Biochemist: The target is a bacterial DUF4198 domain-containing protein.

Target sequence: MAKTPSKRLAWWLPLLSAVCISAQAHTPYLLPTSFEASPRAVISVDASFADKFFIPEVAFGETRFTVTAPDGSVTPMADVRQFKTRTVAEHQLPDEKGTYRVSTGPRLGAVFRSWERNGKVETARDPATPTPADARLLSHYQSLSVSETYITVGKPSRAALAPSGKGLEIVPVTHPADLFAGEKFDFTVQYDGKPLAAQKVEIFRSAMDLASQHSVDALTTDGEGRISYALPKSGIYLALVRYRADAPAGAAAPQYGNNYTLTFRVLAQ

Starting minibinder: NERLRRQLELVEAILNIIYRARFFLYDLMDAIEESPDAKSPEGKEALRILEAIDDVLEKMKNYYNRKAAELEQKIAASQ

Modelled complex:
């Protein structure tokens, strides 16, 4: 018979996730100038880390931006310029109608460690700070961020929506060009091609209040990794998924702290 | 200015209708493309006509998006 997991182990997993979420100050995003384009247009995207969307604070650079065309082919974006608060990437579209996926690609970031000592949760102030001998290690992971968006020329197509099968992904079921307020955005969440059940997803809308930024909705996937999200208002949204997974041998930490975001537009109605 | 805001609301309603009409049109094109007769002369002509209609809807969308932007600028300038 399979071994029964300890009730203590099941209890601390949600707490560990909550601690990791609260430890991150900045969230990645990829914002296009427009979610629509003409054939052969030059598209432009901004990549940044921020606390309020879509107000850039730290450039999301040191990665390879790509565009997946309607035929499924992948082209690197060669015209990339990093500023202090954002990275701007541009791409000349071909004369091809359909949906394009723009991705930052995976970016490895900082290593985080946290521990419990004297009844308090503490975090390492820098990567070289050793875990205190009297502390209980709670987390040790390297941040890994990917941000994506979709741009559609004329009639939407679906080839560029196909998941890569690598890393953390939101896979749209409802086409991202076909989102209206009062209707539903159906999507799945997967890691390395496998659906993530009971996975939390946070939804943000463009900041209306400069005093604070918080999610407008918090969702959880079903047993097949699916969410059906009722879209409350028109505007520009960000979906955020955070997922901790084992890193390959030789990585800077035993785990990756995956951060995936999808920027999408909801039309009025 | 209240008149400008009413005009903007009308333009936004027209844009919504255009977007929804295009998605209905795309569903129809998909249905024809999935038909066993898609490559018949009748199926090809139907798809050609629907694509021409979509080209008109794209031009209308572009026009009303520009009108919305112009109205938004006028409203901002009137405050």
């Amino acid at each position: 018979m399979a071994k029964t997991p300890s009730k203590r182990l099941a209890w601390w997993l949600p707490l560990l996730s909550a601690v990791c979420i609260s430890a991150q100050a900045h969230t990645p995003y990829l914002l296009p100038t427009s979610f629509e384009a003409s054939p052969r247009a030059v598209i432009s995207v901004d990549a940044s880390f921020a606390d309020k969307f879509f107000i850039p604070e730290v450039a999301f650079g040191e990665t390879r931006f790509t565009v997946t065309a309607p035929d499924g082919s992948v082209t690197p974006m060669a015209d990339v310029r990093q500023f202090k608060t954002r990275t701007v990437a541009e791409h000349q579209l071909p004369d091809e109608k359909g949906t394009y996926r723009v991705s930052t690609g995976p970016r490895l970031g900082a290593v985080f460690r946290s521990w419990e000592r004297n009844g308090k949760v503490e975090t390492a102030r820098d990567p070289a700070t050793p875990t205190p001998a009297d502390a209980r290690l709670l987390s040790h992971y390297q941040s890994l961020s990917v941000s994506e968006t979709y741009i559609t020329v004329g009639k939407p197509s679906r080839a560029a929506l196909a998941p890569s099968g690598k890393g953390l992904e939101i896979v749209p079921v409802t086409h991202p060009a076909d989102l209206f307020a009062g209707e539903k955005f159906d999507f799945t969440v997967q890691y390395d091609g496998k659906p993530l059940a009971a996975q939390k997803v946070e939804i943000f809308r463009s900041a209306m209040d400069l005093a604070s930024q918080h999610s407008v909705d918090a969702l959880t996937t079903d047993g097949e990794g699916r969410i059906s999200y009722a879209l409350p208002k028109s505007g520009i949204y960000l979906a955020l998924v955070r997922y901790r997974a084992d890193a390959p041998a030789g990585a800077a930490a035993p785990q990756y702290g995956n951060n995936y975001t999808l920027t999408f537009r909801v039309l009025a109605q | 200015n209240e008149r400008l805001r009413r005009q903007l609301e009308l333009v936004e309603a027209i844009l919504n209708i255009i977007y929804r009409a295009r998605f209905f049109l795309y569903d129809l094109m998909d249905a024809i493309e999935e038909s066993p007769d898609a490559k018949s002369p009748e199926g090809k002509e139907a798809l050609r006509i629907l694509e021409a209609i979509d080209d008109v809807l794209e031009k209308m969308k572009n026009y009303y998006n520009r009108k919305a932007a112009e109205l938004e600028q006028k409203i901002a300038a009137s405050q």

Structural biologist: The structures and binding effects here are model predictions, so experiments might show something different.

Biochemist: The first design has Y19L, R20N and F23V. Binder Tyr19, Arg20 and Phe23 surround target Phe180, with Tyr19 also hydrogen-bonding to target Glu36 and Arg20 pairing with target Glu183. Does this weaken or strengthen the association?

Structural biologist: It weakens it greatly in the prediction, leaving no reliable bound arrangement. Shortening all three side chains may uncover Phe180.

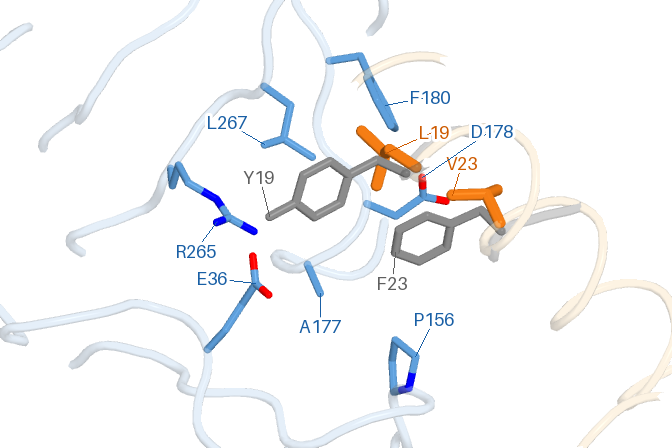
Y19L and F23V are overlaid on the parent's pose near target Glu36 and Phe180, with old side chains gray, new ones orange and target residues blue. Each close-up shows one of several predicted models, with close polar atoms joined by dashes; the discussion ignores those that don't recur across predictions.

Biochemist: Next are N16Y, Y26R and K61N. Binder Asn16 hydrogen-bonds to the target's Ala268 backbone, Tyr26 rests on its Lys155 and Pro156, and Lys61 pairs with its Glu36. Keep or drop?

Structural biologist: Drop it; predicted binding suffers badly. No convincing complex forms. Arginine might repel target Lys155, though that mutation isn't isolated.

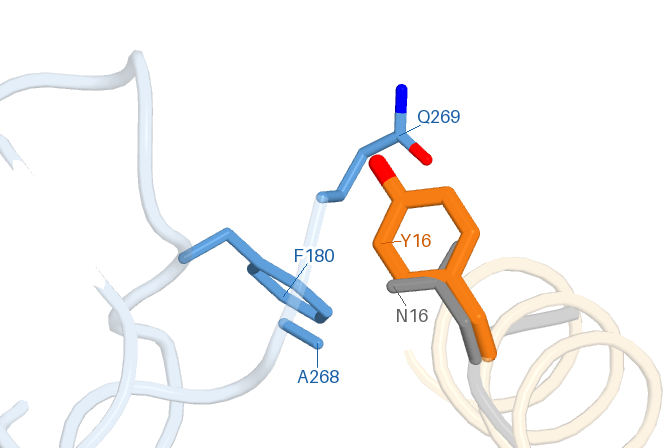
N16Y is overlaid on the parent's pose near target Ala268 and Gln269.

Biochemist: Do Y19H, F23L and D30E damage the interface? They replace both rings touching target Phe180 and the aspartate paired with target Lys155.

Structural biologist: Yes, binding is expected to suffer severely. The binder's placement becomes uncertain, perhaps because its packing around Phe180 shrinks without compensation.

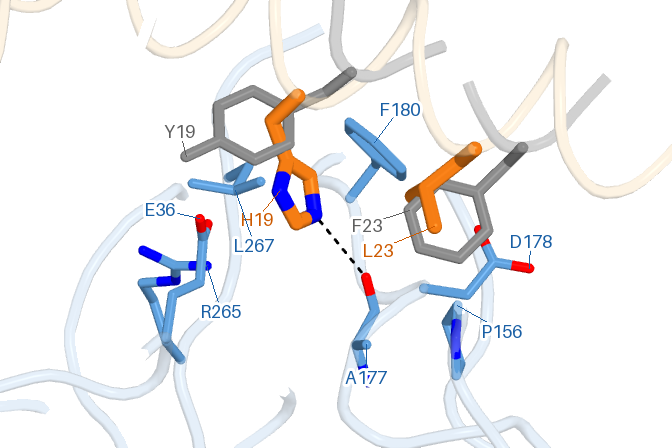
Y19H and F23L appear with target Glu36, Asp178 and Phe180.

Biochemist: Y19K and Y26D replace the tyrosines lying against target Phe180 and Pro156, respectively. Tell me plainly, do they help or harm?

Structural biologist: They harm predicted binding greatly. The new charges look complementary to target Glu36 and Lys155, yet no dependable pose emerges, so lost packing may outweigh the attraction.

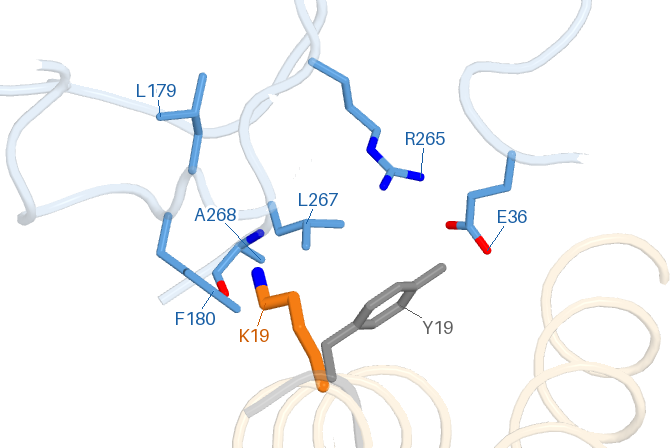
Y19K is overlaid on the parent's pose near target Glu36, Phe180 and Leu267.

Biochemist: N16T changes the hydrogen-bond partner of target Ala268, and Y26W the ring on target Lys155 and Pro156. Is this worth synthesizing for tighter binding?

Structural biologist: Likely yes; predicted binding improves, and this becomes the parent. Binder Thr16 only grazes target Ala268 and Gln269, while Trp26 keeps the tyrosine's contacts and adds target Gly154. The broader ring may help, but the mutations come together.

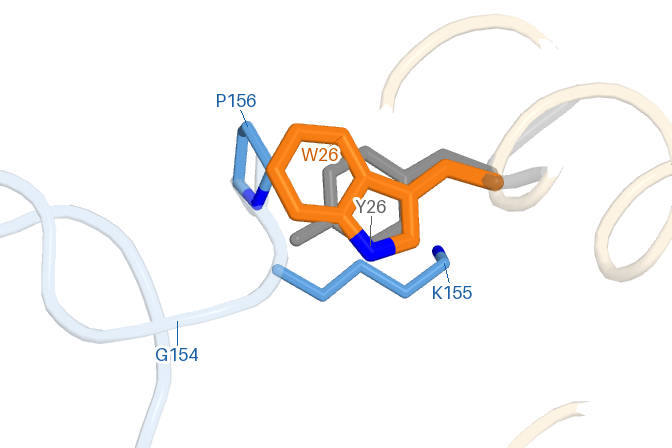
Y26W appears with target Gly154, Lys155 and Pro156.

Biochemist: E9A, E51S and E58F replace glutamates with no consistent target contact. Is the association weaker or stronger?

Structural biologist: Much weaker, as modelled. Binder Ser51 hydrogen-bonds to target Lys97, Phe58 meets target Glu36 and Ala37, and salt bridges form elsewhere. However, binder Tyr19, Arg20 and Phe23 each lose some packing, suggesting that the first helix sits less well.

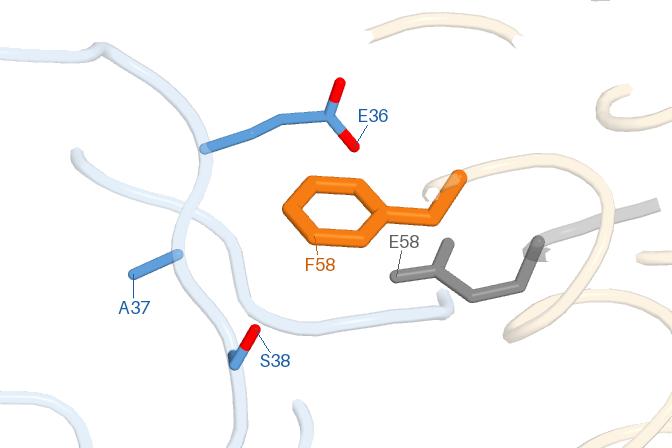
E58F appears with target Glu36, Ala37 and Ser38.

Biochemist: Would you keep Y19D, F23K and E45Q? Binder Tyr19 touches target Glu36, Phe180 and Leu267; Phe23 touches target Pro156, Ala177, Asp178 and Phe180; Glu45 has no stable partner.

Structural biologist: Drop them; predicted binding suffers. Binder Asp19 loses target Glu36, and Lys23 retains only target Asp178 and Phe180. Binder Trp26 and Lys61 also shed packing, so a thinner interface may be responsible.

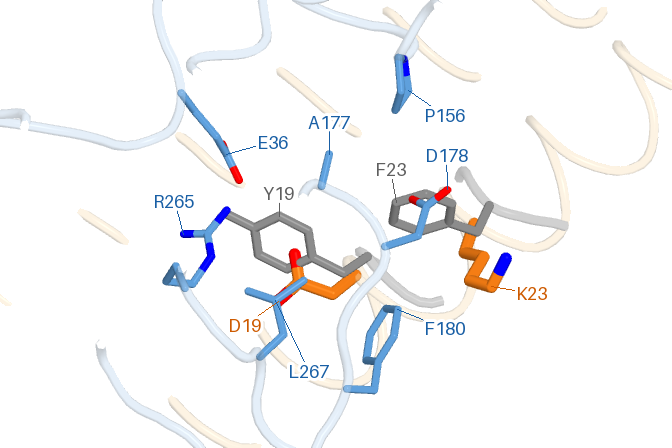
Y19D and F23K appear with target Asp178, Phe180 and Leu267.

Biochemist: Does F23K damage the interface alongside D30N and K67V? Binder Phe23 sits as before, Asp30 pairs with target Lys155, and binder Lys67 makes no lasting contact.

Structural biologist: No, it is predicted to benefit binding, making this the parent. Binder Lys23 lies against target Asp178 and Phe180, while binder Asn30 hydrogen-bonds to target Lys155 and binder Glu33 gains a salt bridge there. Lysine plausibly suits acidic Asp178, though no single mutation earns the credit.

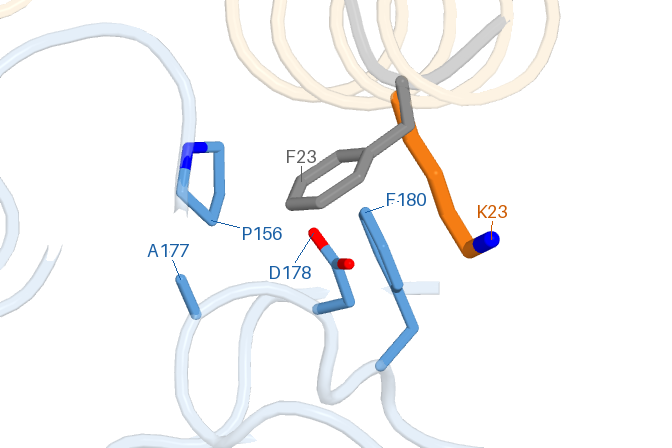
F23K appears with target Pro156, Asp178 and Phe180.

Biochemist: K23Y, E33W and K61Y put rings in place of the charged partners of target Asp178, Lys155 and Glu36, respectively. Help or harm?

Structural biologist: Harm, by the prediction. Binder Tyr23 touches target Pro156, Ala177 and Asp178, and Tyr61 hydrogen-bonds to target Glu36, which binder Tyr19 releases. Binder Trp33 finds no steady partner. The lost salt bridges may outweigh the new contacts.

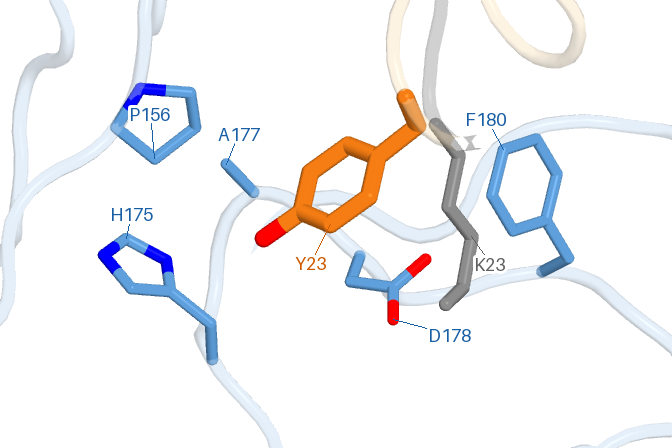
K23Y appears with target Pro156, Ala177 and Asp178.

Biochemist: Y19F removes the hydroxyl bonded to target Glu36, while N30Q and E33I change the polar partners of target Lys155. Worth synthesizing?

Structural biologist: No, it is expected to bind far worse. Without a trustworthy pose, I can only suggest that disturbing both polar sites together is costly.

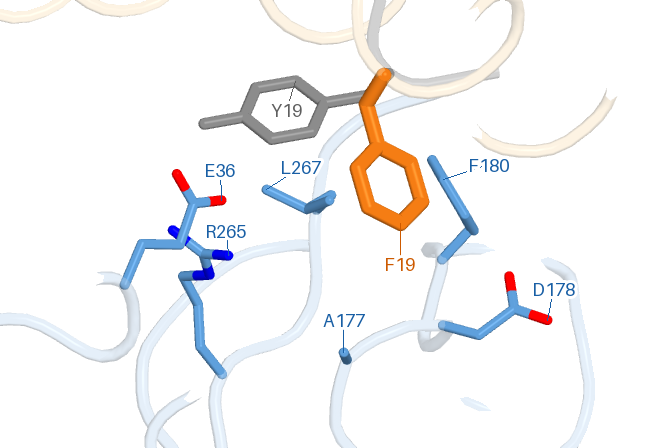
Y19F appears with target Glu36, Phe180 and Leu267.

Biochemist: Do W26K and E58H weaken or strengthen the association? Binder Trp26 covers target Lys155 and Pro156, and Glu58 just brushes target Gly154.

Structural biologist: They weaken it sharply in the model, with no clear docking arrangement. Lysine probably sacrifices ring packing while bringing a like charge near Lys155.

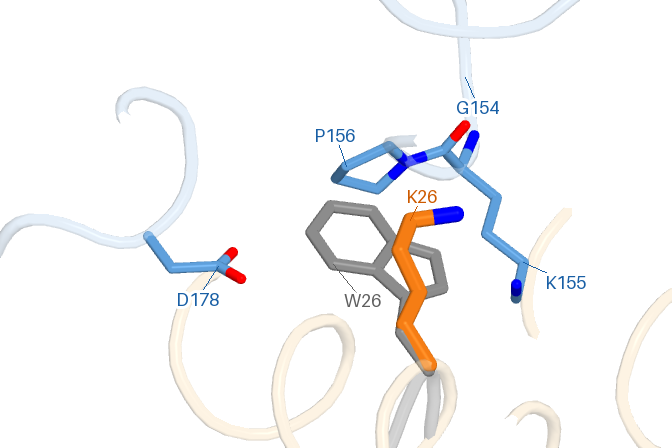
W26K is overlaid on the parent's pose near target Lys155 and Pro156.

Biochemist: Keep or drop V11A, W26Y and I32V? Of these binder positions, only Trp26 consistently touches the target, at Lys155 and Pro156.

Structural biologist: Either way; predicted binding hardly shifts, so the parent stays. Binder Tyr26 makes the same contacts, suggesting that either ring serves here.

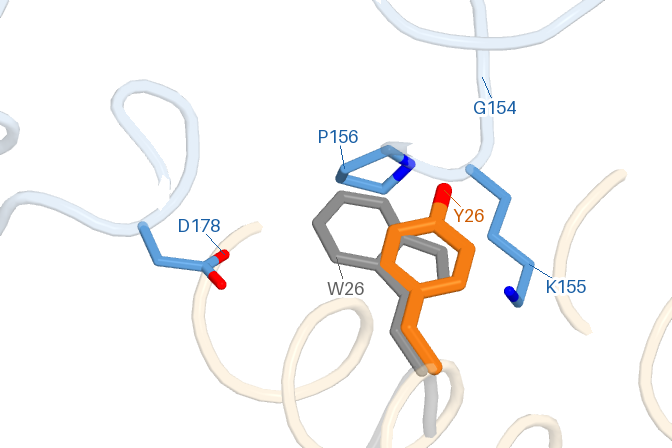
W26Y appears with target Lys155 and Pro156.

Biochemist: Do R20Q and K23Y damage the interface? Both old residues flank target Phe180; binder Arg20 also pairs with target Glu183, and Lys23 touches target Asp178.

Structural biologist: Yes, computed binding falls steeply, and the binder has no reliable placement. Removing positive charges beside these acidic residues is a plausible cause.

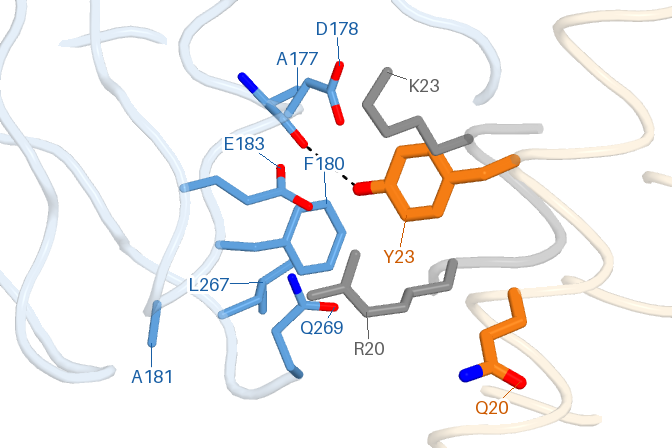
R20Q and K23Y appear with target Asp178, Phe180 and Glu183.

Biochemist: Do E12K, Y19D and E58F help or harm? Binder Glu12 lacks a steady contact, Tyr19 touches target Glu36, Phe180 and Leu267, and Glu58 skims target Gly154.

Structural biologist: They help predicted binding, and this becomes the parent. Binder Asp19 retains target Phe180 and Leu267, Phe58 lies across target Glu36, Ala37 and Ser38, and binder Lys12 stays unengaged. Binder Arg22 and Lys23 gain salt bridges to target Glu36 and Asp178, respectively, although Lys61 nears the target's positive Arg265. Y19D and E58F each appear in an earlier losing design, so context seems to matter. Perhaps the new ring replaces the tyrosine's packing at Glu36.

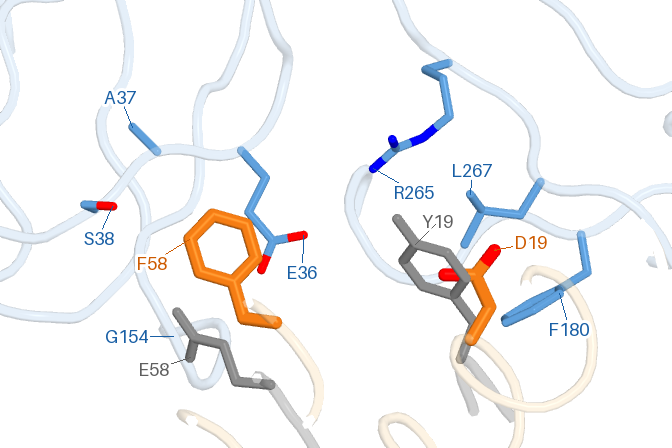
Y19D and E58F appear with target Glu36, Ala37, Ser38 and Phe180.

Biochemist: W26D, E51Q and K61V replace the ring on target Lys155 and Pro156 and the current salt-bridge partners of target Lys97 and Glu36. Worth synthesizing?

Structural biologist: No, predicted binding is far worse, with no credible pose. Giving up the ring and those charge pairs together probably costs too much.

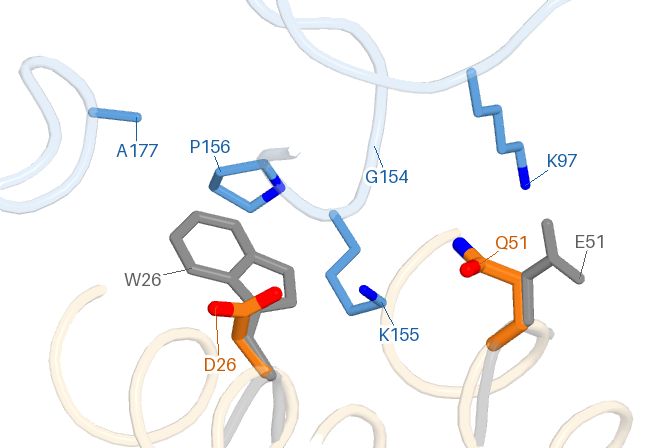
W26D and E51Q are overlaid on the parent's pose near target Lys97, Lys155 and Pro156.

Biochemist: Which design is best overall?

Structural biologist: The one carrying E12K, N16T, Y19D, F23K, Y26W, D30N, E58F and K67V. It has a confidently modelled interface and is predicted to bind far better than the start.

Final sequence: NERLRRQLELVKAILTIIDRARKFLWDLMNAIEESPDAKSPEGKEALRILEAIDDVLFKMKNYYNRVAAELEQKIAASQ

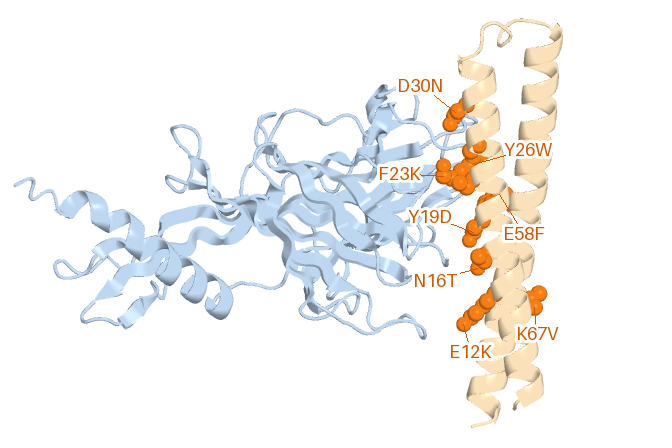
The final complex shows the target in pale blue and the binder in pale orange, with side chains that differ from the start as orange spheres.

Biochemist: So what does this target want from a binder?

Structural biologist: The predictions favor packing against its loops, surrounded by complementary charges. On the binder's first helix, that means tryptophan or tyrosine at 26 against target Lys155 and Pro156, with binder Met29, Asn30 and Glu33 offering that lysine packing, a hydrogen bond and a salt bridge. Long, positive side chains at 20 and 23 can both lie against target Phe180 and reach its acidic neighbors, Glu183 and Asp178.

On the second helix, the predictions favor acids at 51 and 55 facing target Lys97, and lysine at 61 joining binder Arg22 at target Glu36. Binder positions 19 and 58 seem linked: tyrosine with glutamate serves, while aspartate with phenylalanine fares better, in a design that also carries E12K.

They disfavor a charge at 26, replacing binder Arg20, Glu33 or Lys61, and changing Tyr19 without compensating contacts. Every design combines mutations, so these single-position preferences remain inferences.